Student: The target is the fructose-specific EIIABC component of a PTS system, from an unclassified Candidatus Fermentibacteria organism, and the binder is a 67-residue minibinder.

Target sequence: MNLFDVISPERVMILESASKAGVLRELTNLLTATGIVANPGELERLILEREALMSTGIGLGIAVPHARIAGLSTSCIAFGISPEGIRDYESIDGSPVRIVAMIITGTQRQREYIELLSSLARLFKDESTRERVLSARTTKELWETLMHEQSGLLA

Starting binder: MSKEERMERLIDELARAYLRDFPDPRLPPAFQKLVEMAVHDIAESSGVSEEEVIAKLRRRIEELRRQ

Structure prediction before any mutation:
């Protein structure tokens, strides 16, 4: 499974909030606005409950908030960047979070979650890739950059 | 599929992802956190301890390395 299977132009954004709670809300609202999930309050609750068990700030400015959703027949990612950094997002290396990849999966599709984590690791292992993604100034640029970088991995 | 069979398939998938990505010396330590997150989530969904998932994961990784 690659990121082309789970990201779409409608599910990427430049984050506006400077807070963890605010950016998580922006991304859950993005998912519900595109129709993939019907109940934004329930999705937000599930994301926050999972985040409270173990922060998903993995370091290098990356966080991977996620939840499993009953009845969801697919997996998807809402992807956001905050170039100035989200400083209250606890991260293992103490750096501000700047890249947020929110993963939602159906409860019967946990294998897809594991494959998506692997795909994100391969995409963002190089600092230059992270820097090019963070240089996007519009959602269109962000989408195009992600697709360009992902295409390089599929070769 | 039984709960145990589902867990073992998830651990196999994680082991294969681990071997594909973690032998690369350029992989930053941050990406080990992704494995820890997956272990936590598999343990929670399977109703077993993280220690059990880690033990099974290590065994599967060793098995795959010998192939």
């Amino acid at each position: 499974m690659n990121l082309f299977d789970v990201i779409s132009p409608e599910r990427v954004m430049i984050l506006e909030s400077a807070s963890k709670a605010g950016v998580l809300r922006e991304l859950t609202n993005l998912l519900t606005a595109t129709g993939i999930v019907a109940n934004p309050g329930e999705l937000e609750r599930l994301i926050l409950e999972r985040e409270a068990l173990m922060s998903t700030g993995i370091g290098l400015g990356i966080a991977v908030p996620h939840a499993r959703i009953a009845g969801l027949s697919t997996s998807c990612i809402a992807f956001g960047i905050s170039p100035e950094g989200i400083r209250d997002y606890e991260s293992i290396d103490g750096s501000p979070v700047r890249i947020v990849a929110m993963i939602i999966t159906g409860t019967q599709r946990q294998r897809e979650y594991i494959e998506l984590l692997s795909s994100l690791a391969r995409l963002f292992k190089d600092e230059s890739t992270r820097e090019r993604v963070l240089s996007a100034r519009t959602t269109k640029e962000l989408w195009e950059t992600l697709m360009h970088e992902q295409s390089g991995l599929l070769a | 599929m039984s709960k145990e069979e589902r867990m073992e398939r998830l651990i196999d998938e994680l082991a294969r992802a681990y071997l594909r990505d973690f032998p690369d010396p350029r992989l930053p330590p941050a990406f080990q956190k992704l494995v820890e997150m997956a272990v936590h989530d598999i343990a929670e969904s399977s109703g077993v301890s993280e220690e059990e998932v880690i033990a099974k994961l290590r065994r599967r990784i060793e098995e795959l390395r010998r192939q």

What is the site like?

Tutor: It is a hydrophobic patch edged with charged residues, mostly basic. The binder lays its first two helices and their connecting loop across it. All structures and binding outcomes here are computed predictions, not measurements. The binder residues we discuss are numbered below 50, and the target's from 50 up.

Student: Would L14N, R26Y and F31A help or hurt the interaction?

Tutor: Hurt, badly, in the prediction. Binder L14 rests on target I114, and F31 on I58, A121, F124 and K125. The variant cannot be placed reliably. Losing those hydrophobic side chains probably outweighs any relief from removing the loop's R26 charge near target K125. The starting design remains the running best.

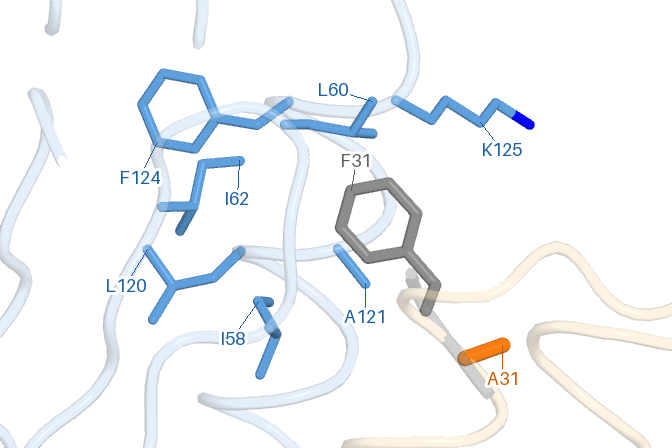
F31A beside target I58, A121, F124 and K125, with the old side chain gray, the new one orange and target residues blue. Only one of the repeated predictions is pictured each time, with dashes for its possible hydrogen bonds; some don't hold up in repeat predictions, and the text doesn't count them.

Student: Characterise the binding outcome of R9S with H40F.

Tutor: Improved predicted binding. On helix 1, R9 holds a positive charge near target R111, whereas S9 hydrogen-bonds to it. On helix 2, H40 lies against target M54, and F40 reaches R50 and L53 as well. Binder F22 also gains target A121. Less repulsion and broader packing may both contribute, and both changes carry forward.

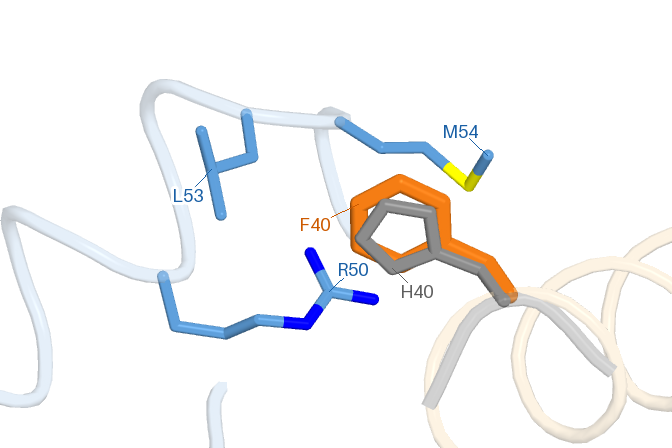
H40F beside target R50, L53 and M54.

Student: What's the binding outcome of F31Q, L34M and A38M?

Tutor: A predicted reduction, so they are dropped. Both methionines add packing, including on target L117, but Q31 only grazes K125 where the ring covered a whole patch. Binder R20 and D21 also lose their hydrogen bonds to target S118. The added packing apparently cannot repay those losses.

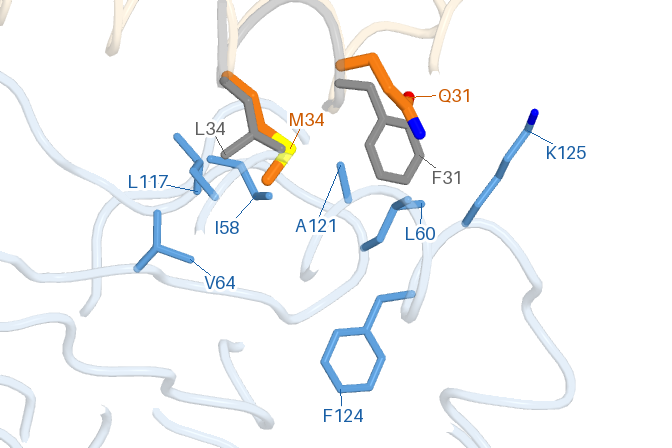
L34M and F31Q beside target I58, L117, A121 and K125.

Student: Would L34K, D41E and E44M help or hurt?

Tutor: They are predicted to hurt severely, and no dependable pose emerges. Binder L34 sits on target I58 and A121, where burying a lysine is probably costly. Lengthening D41 could also upset its polar bonds to target R50, H66 and Y113. E44 only brushes target L53. The running best stands.

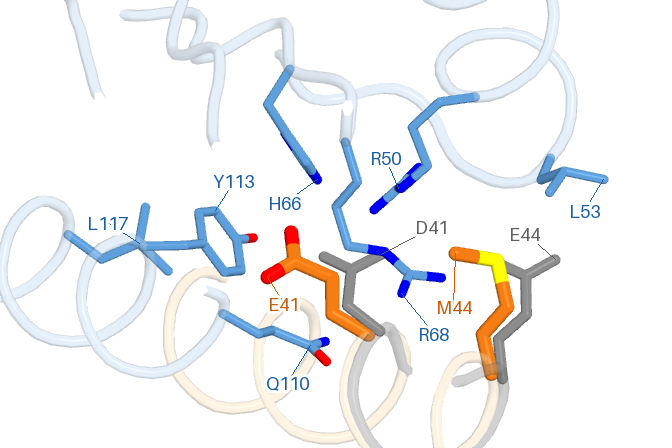
D41E and E44M, laid onto the earlier pose, near target R50, L53, H66 and Y113.

Student: How would you characterise E13Q, D41M and S45D?

Tutor: Modelled binding improves, making this the running best. Q13 gives up a salt bridge to target R111 but bonds to its backbone, and no longer sets a negative charge beside E115. M41 trades the aspartate's polar bonds for packing on target R68, Q110, Y113 and I114. D45 keeps a hydrogen bond to target Q110 and, like binder E44, gains a salt bridge to R68. Any of the changes may contribute.

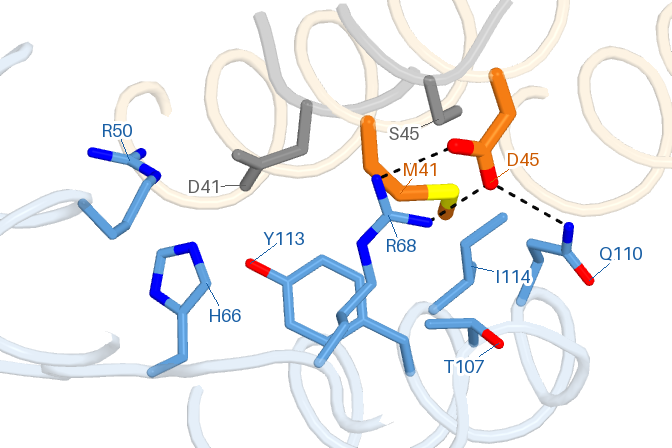
D41M and S45D beside target R68, Q110, Y113 and I114.

Student: What's the outcome of D21Q, A38L and D45K?

Tutor: A large predicted reduction, with no trustworthy placement, so none is kept. Binder D21 pairs with target R122, and D45 with R68. Neutralising one and reversing the other probably forfeits both attractions, while leucine at 38 may crowd the target helix carrying Y113 and L117.

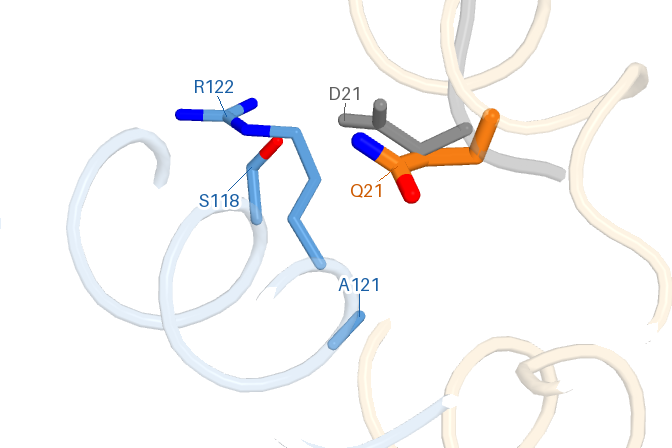
D21Q, laid onto the earlier pose, near target S118, A121 and R122.

Student: Do F31G and M41D help or hurt?

Tutor: They hurt predicted binding and are set aside. D41 recovers its bonds to target R50, H66 and Y113, but G31 has no side chain to cover L60, A121, F124 and K125. Binder L34 and M37 lose some packing too, suggesting that the hydrophobic face of helix 2 loosens.

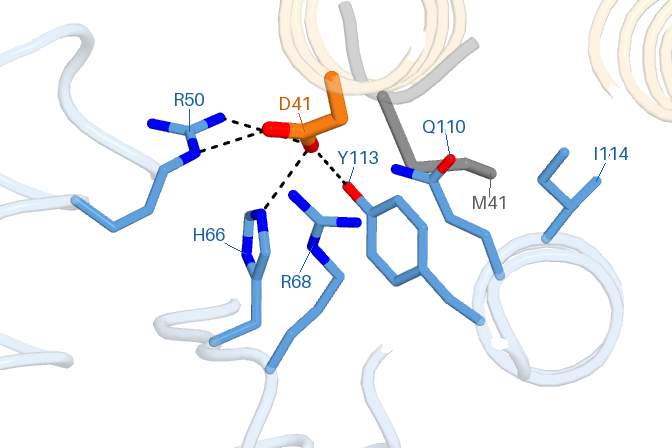
M41D beside target R50, H66, Q110 and Y113.

Student: Characterise the outcome of A30N, F31E and M41T.

Tutor: Greatly impaired binding is predicted, and the pose is too uncertain to read. In the running best, which stays, A30 lies on the target's I58 to L60 loop, with F31 alongside. Polar replacements probably suit that greasy surface poorly, and threonine at 41 lacks methionine's reach.

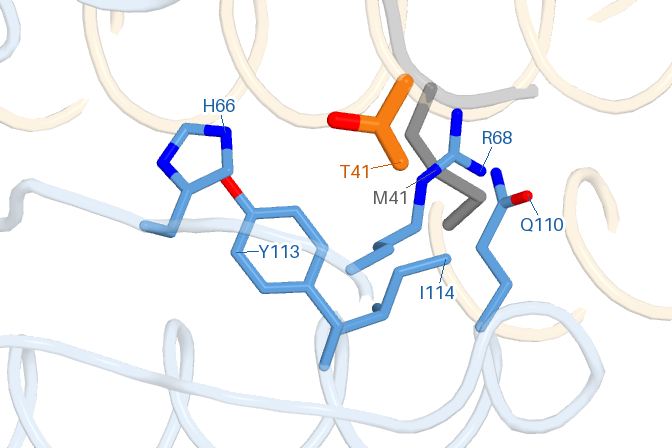
M41T beside target R68, Q110, Y113 and I114.

Student: What comes of F31G, M41A and D45S?

Tutor: A steep reduction in computed binding, with no credible pose; all are discarded. This step strips away the ring at 31, the methionine's bulk and the charge paired with target R68. It fares worse than F31G with M41D, which suggests that positions 41 and 45 still matter once the ring is gone.

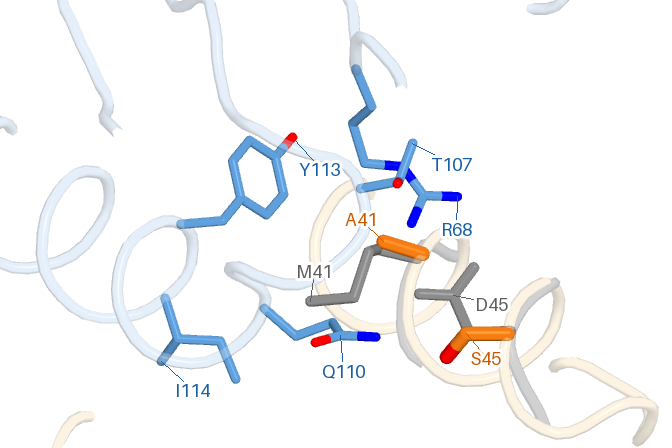
M41A and D45S, laid onto the earlier pose, near target R68, Q110 and Y113.

Student: Would L10I and F40Y help or hurt?

Tutor: Hurt, heavily, by prediction, so neither stays. Binder L10 touches target Q110, R111 and I114, while I10 keeps only Q110. Y40 settles on target M54, but binder M37 loses L117 and M41 loses R68. Isoleucine branches nearer the backbone and may fit poorly, though tyrosine's hydroxyl could share the blame.

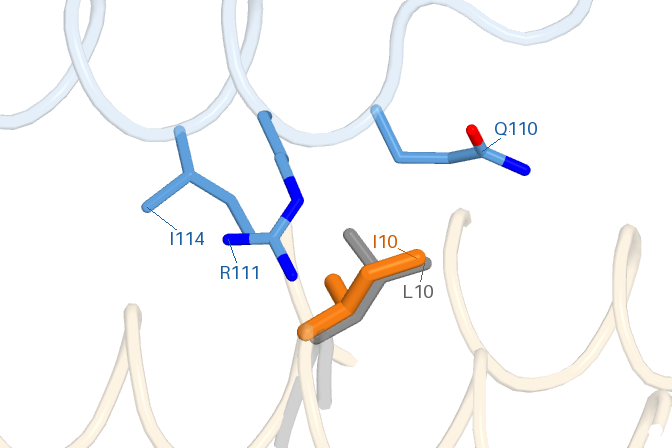
L10I beside target Q110, R111 and I114.

Student: Characterise the effect of L27F, F31M and D45P.

Tutor: Strongly impaired binding in the model, leaving the running best in place. The loop's F27 finds no lasting contact, and M31 retains only target A121 from the ring's patch. P45 loses the bonds to target R68 and Q110, and proline may also distort helix 2.

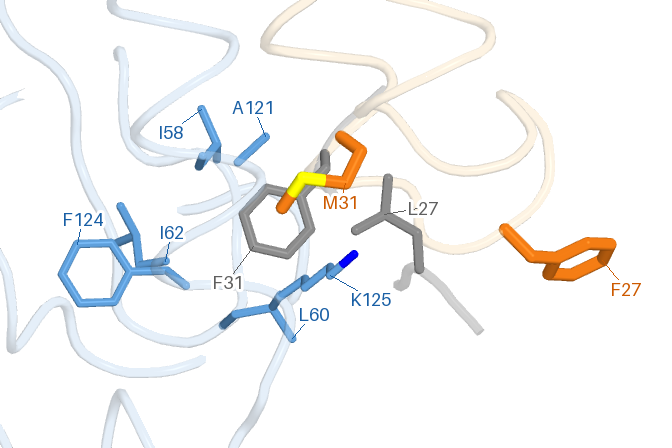
F31M and L27F near target L60, A121, F124 and K125.

Student: What's the binding outcome of Q13E with M41D?

Tutor: A predicted reduction, so Q13 and M41 stay. These reversions restore salt bridges to target R111 and R50, but E13 again sits near the target's negative E115, and binder E44 loses R68. Since D45 is present in both designs, Q13 and M41 are favored as a pair, though their separate shares are unknown.

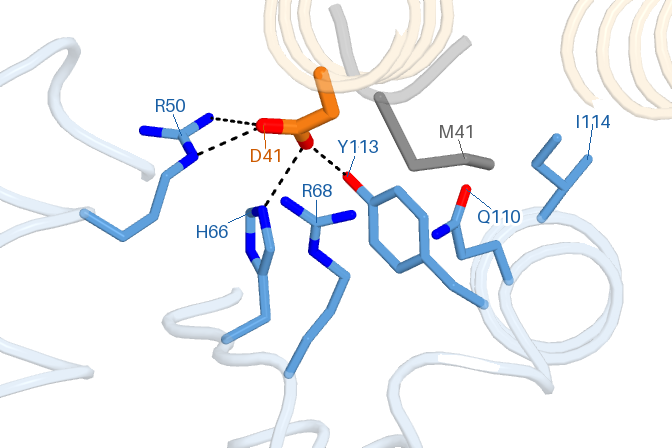
M41D beside target R50, H66, R68 and Y113.

Student: Would Q13R, A17L and L34M help or hurt?

Tutor: They are expected to hurt greatly, and are dropped. R13 pairs with target E115 but brings a positive charge to R111, which loses its hydrogen bonds from binder positions 9 and 13. L17 and M34 add packing, yet binder F31 loses target F124 and M41 loses R68. The extra bulk may shift the binder's seating.

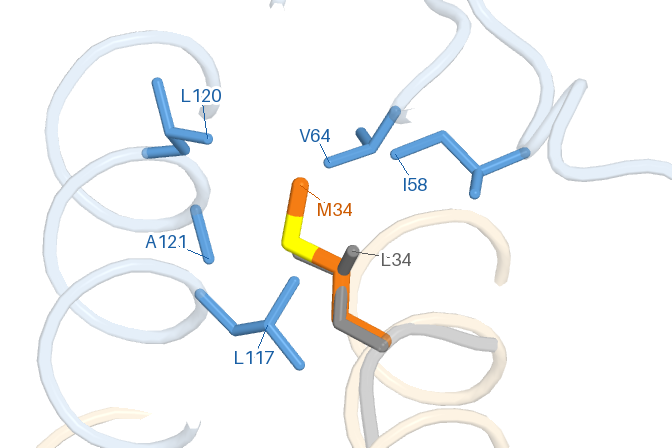
L34M beside target I58, L120 and A121.

Student: How would you characterise K33R with M41P?

Tutor: Predicted binding is badly impaired, and neither carries forward. K33 lies along target M54, I58 and I92, whereas R33 keeps only I58. Both P41 and binder L10 lose target I114. Proline cannot donate a backbone hydrogen bond, so it plausibly disturbs helix 2.

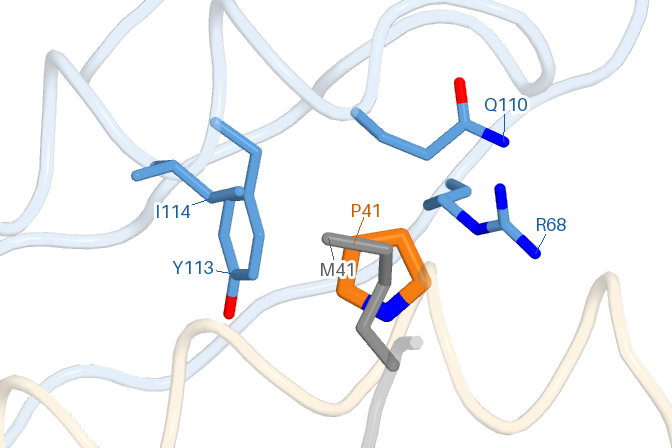
M41P beside target R68, Q110, Y113 and I114.

Student: What's the outcome of K33F, A38L and E44K?

Tutor: A large modelled reduction, without a reliable pose, so the running best holds. E44K turns a partner of target R68 into a like charge. A38 lightly touches target Y113, I114 and L117, perhaps leaving too little room for leucine. The part played by F33 is unclear.

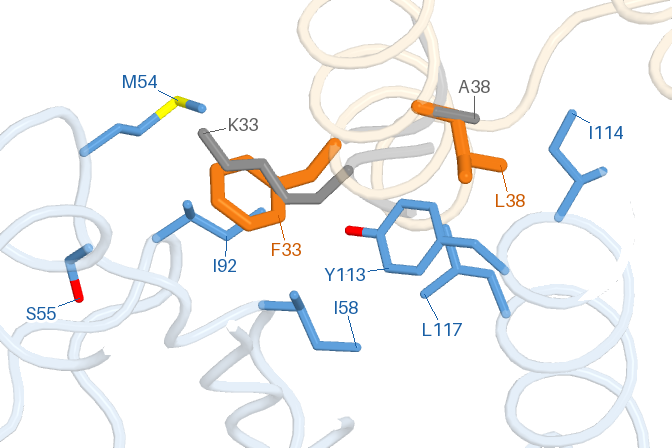
K33F and A38L, laid onto the earlier pose, near target I58, I92, Y113 and L117.

Student: Do A17S, P23G and E36Q help or hurt?

Tutor: They help predicted binding, and all join the running best. S17 only skims target I114, E115 and S118, while positions 23 and 36 make no stable contact before or after. Binder F22 gains target S118. Glycine may let the end of helix 1 settle, but the contacts don't really explain the gain.

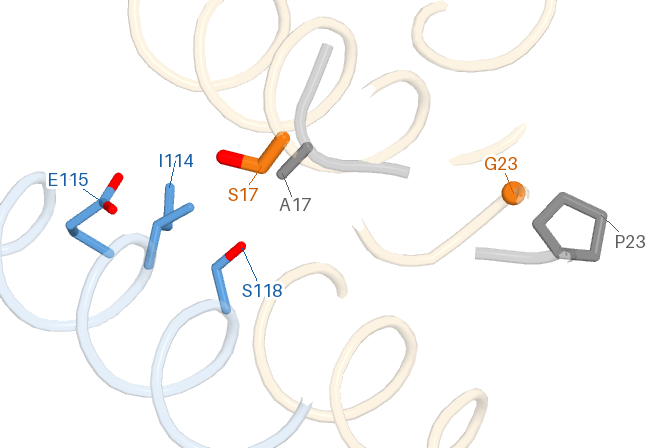
A17S and P23G, shown with target I114, E115 and S118.

Student: Characterise the outcome of L27I, P28A and P29G.

Tutor: Essentially unchanged binding is predicted, so they are not adopted. I27 adds target L60 as A28 lets go of it, and G29 grazes I92. Binder F31 loses some packing while F22 and K33 gain some, so the trades seem to cancel.

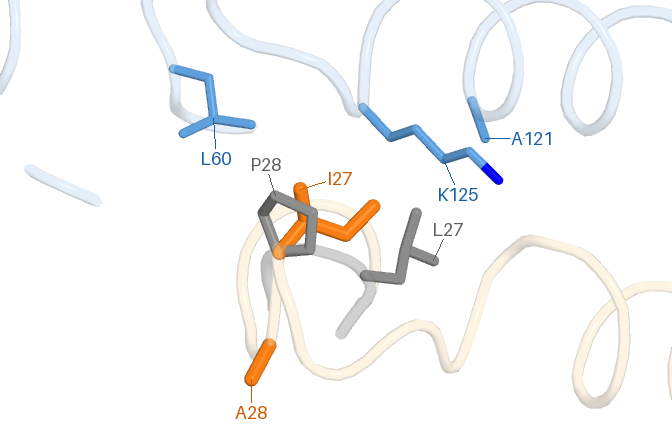
L27I and P28A near target L60, A121 and K125.

Student: What's the binding outcome of L10M, F31W and L34V?

Tutor: A sharp predicted reduction; none is kept. W31 still covers most of the ring's patch, but M10 loses target R111 and I114, and the shorter V34 loses A121. Binder M37 and M41 shed contacts too. A larger ring may displace its neighbors, although this step cannot single it out.

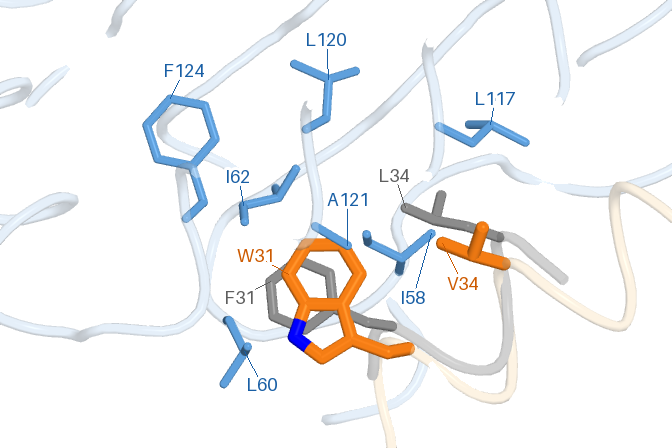
F31W and L34V beside target I58, L60, L117, A121 and F124.

Student: Would F22N and P28A help or hurt?

Tutor: Hurt, by a wide predicted margin, so both are dropped. Binder F22 covers target S118 and A121, and P28 touches L60; neither replacement holds a contact. P28A also appears in the neutral loop step, which points toward F22N, though I27 may have compensated there.

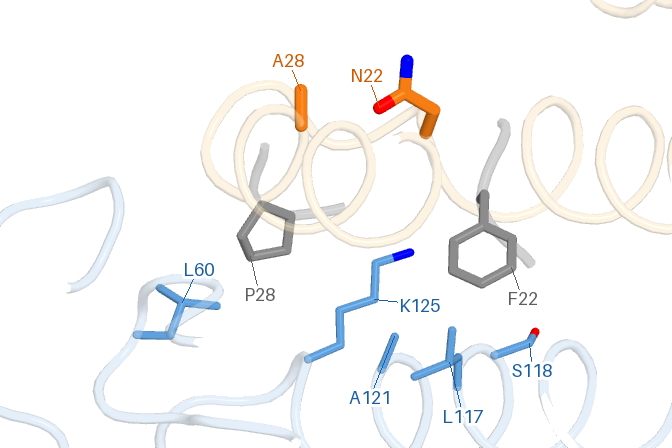
F22N and P28A near target L60, S118 and A121.

Student: Which design is best overall?

Tutor: The one carrying R9S, E13Q, A17S, P23G, E36Q, H40F, D41M and S45D. Its predicted binding is far better than the start's, and its interface is modelled with confidence.

Final binder: MSKEERMESLIDQLARSYLRDFGDPRLPPAFQKLVQMAVFMIAEDSGVSEEEVIAKLRRRIEELRRQ

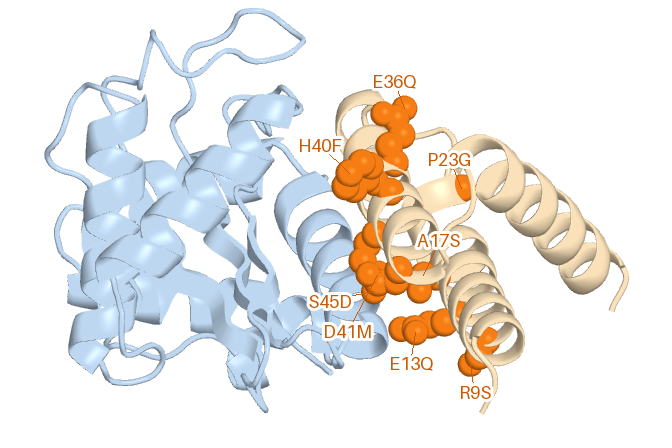
The final complex, with the target pale blue, the binder pale orange and side chains that differ from the start as orange spheres.

Student: So what does this target want from a binder?

Tutor: The changes come in groups, so individual roles are inferred. The predictions favor a hydrophobic face on helix 2: phenylalanine at 31 against target I58, L60 and F124, leucine at 34 and methionine at 37 over L117, phenylalanine at 40 by R50, and methionine at 41 on Y113 and I114. On helix 1, they favor leucine at 10 against target I114 and phenylalanine at 22 against A121.

Around that core, they favor acids at binder 21, 44 and 45, facing target R122, R50 and R68, and neutral hydrogen-bonding residues at 9 and 13, near the oppositely charged R111 and E115. The binder's 27 to 29 stretch tolerates some change.

They disfavor designs that replace F31, L10 or L34, even conservatively, enlarge A38, put lysine opposite target R68, or place proline at 41 or 45.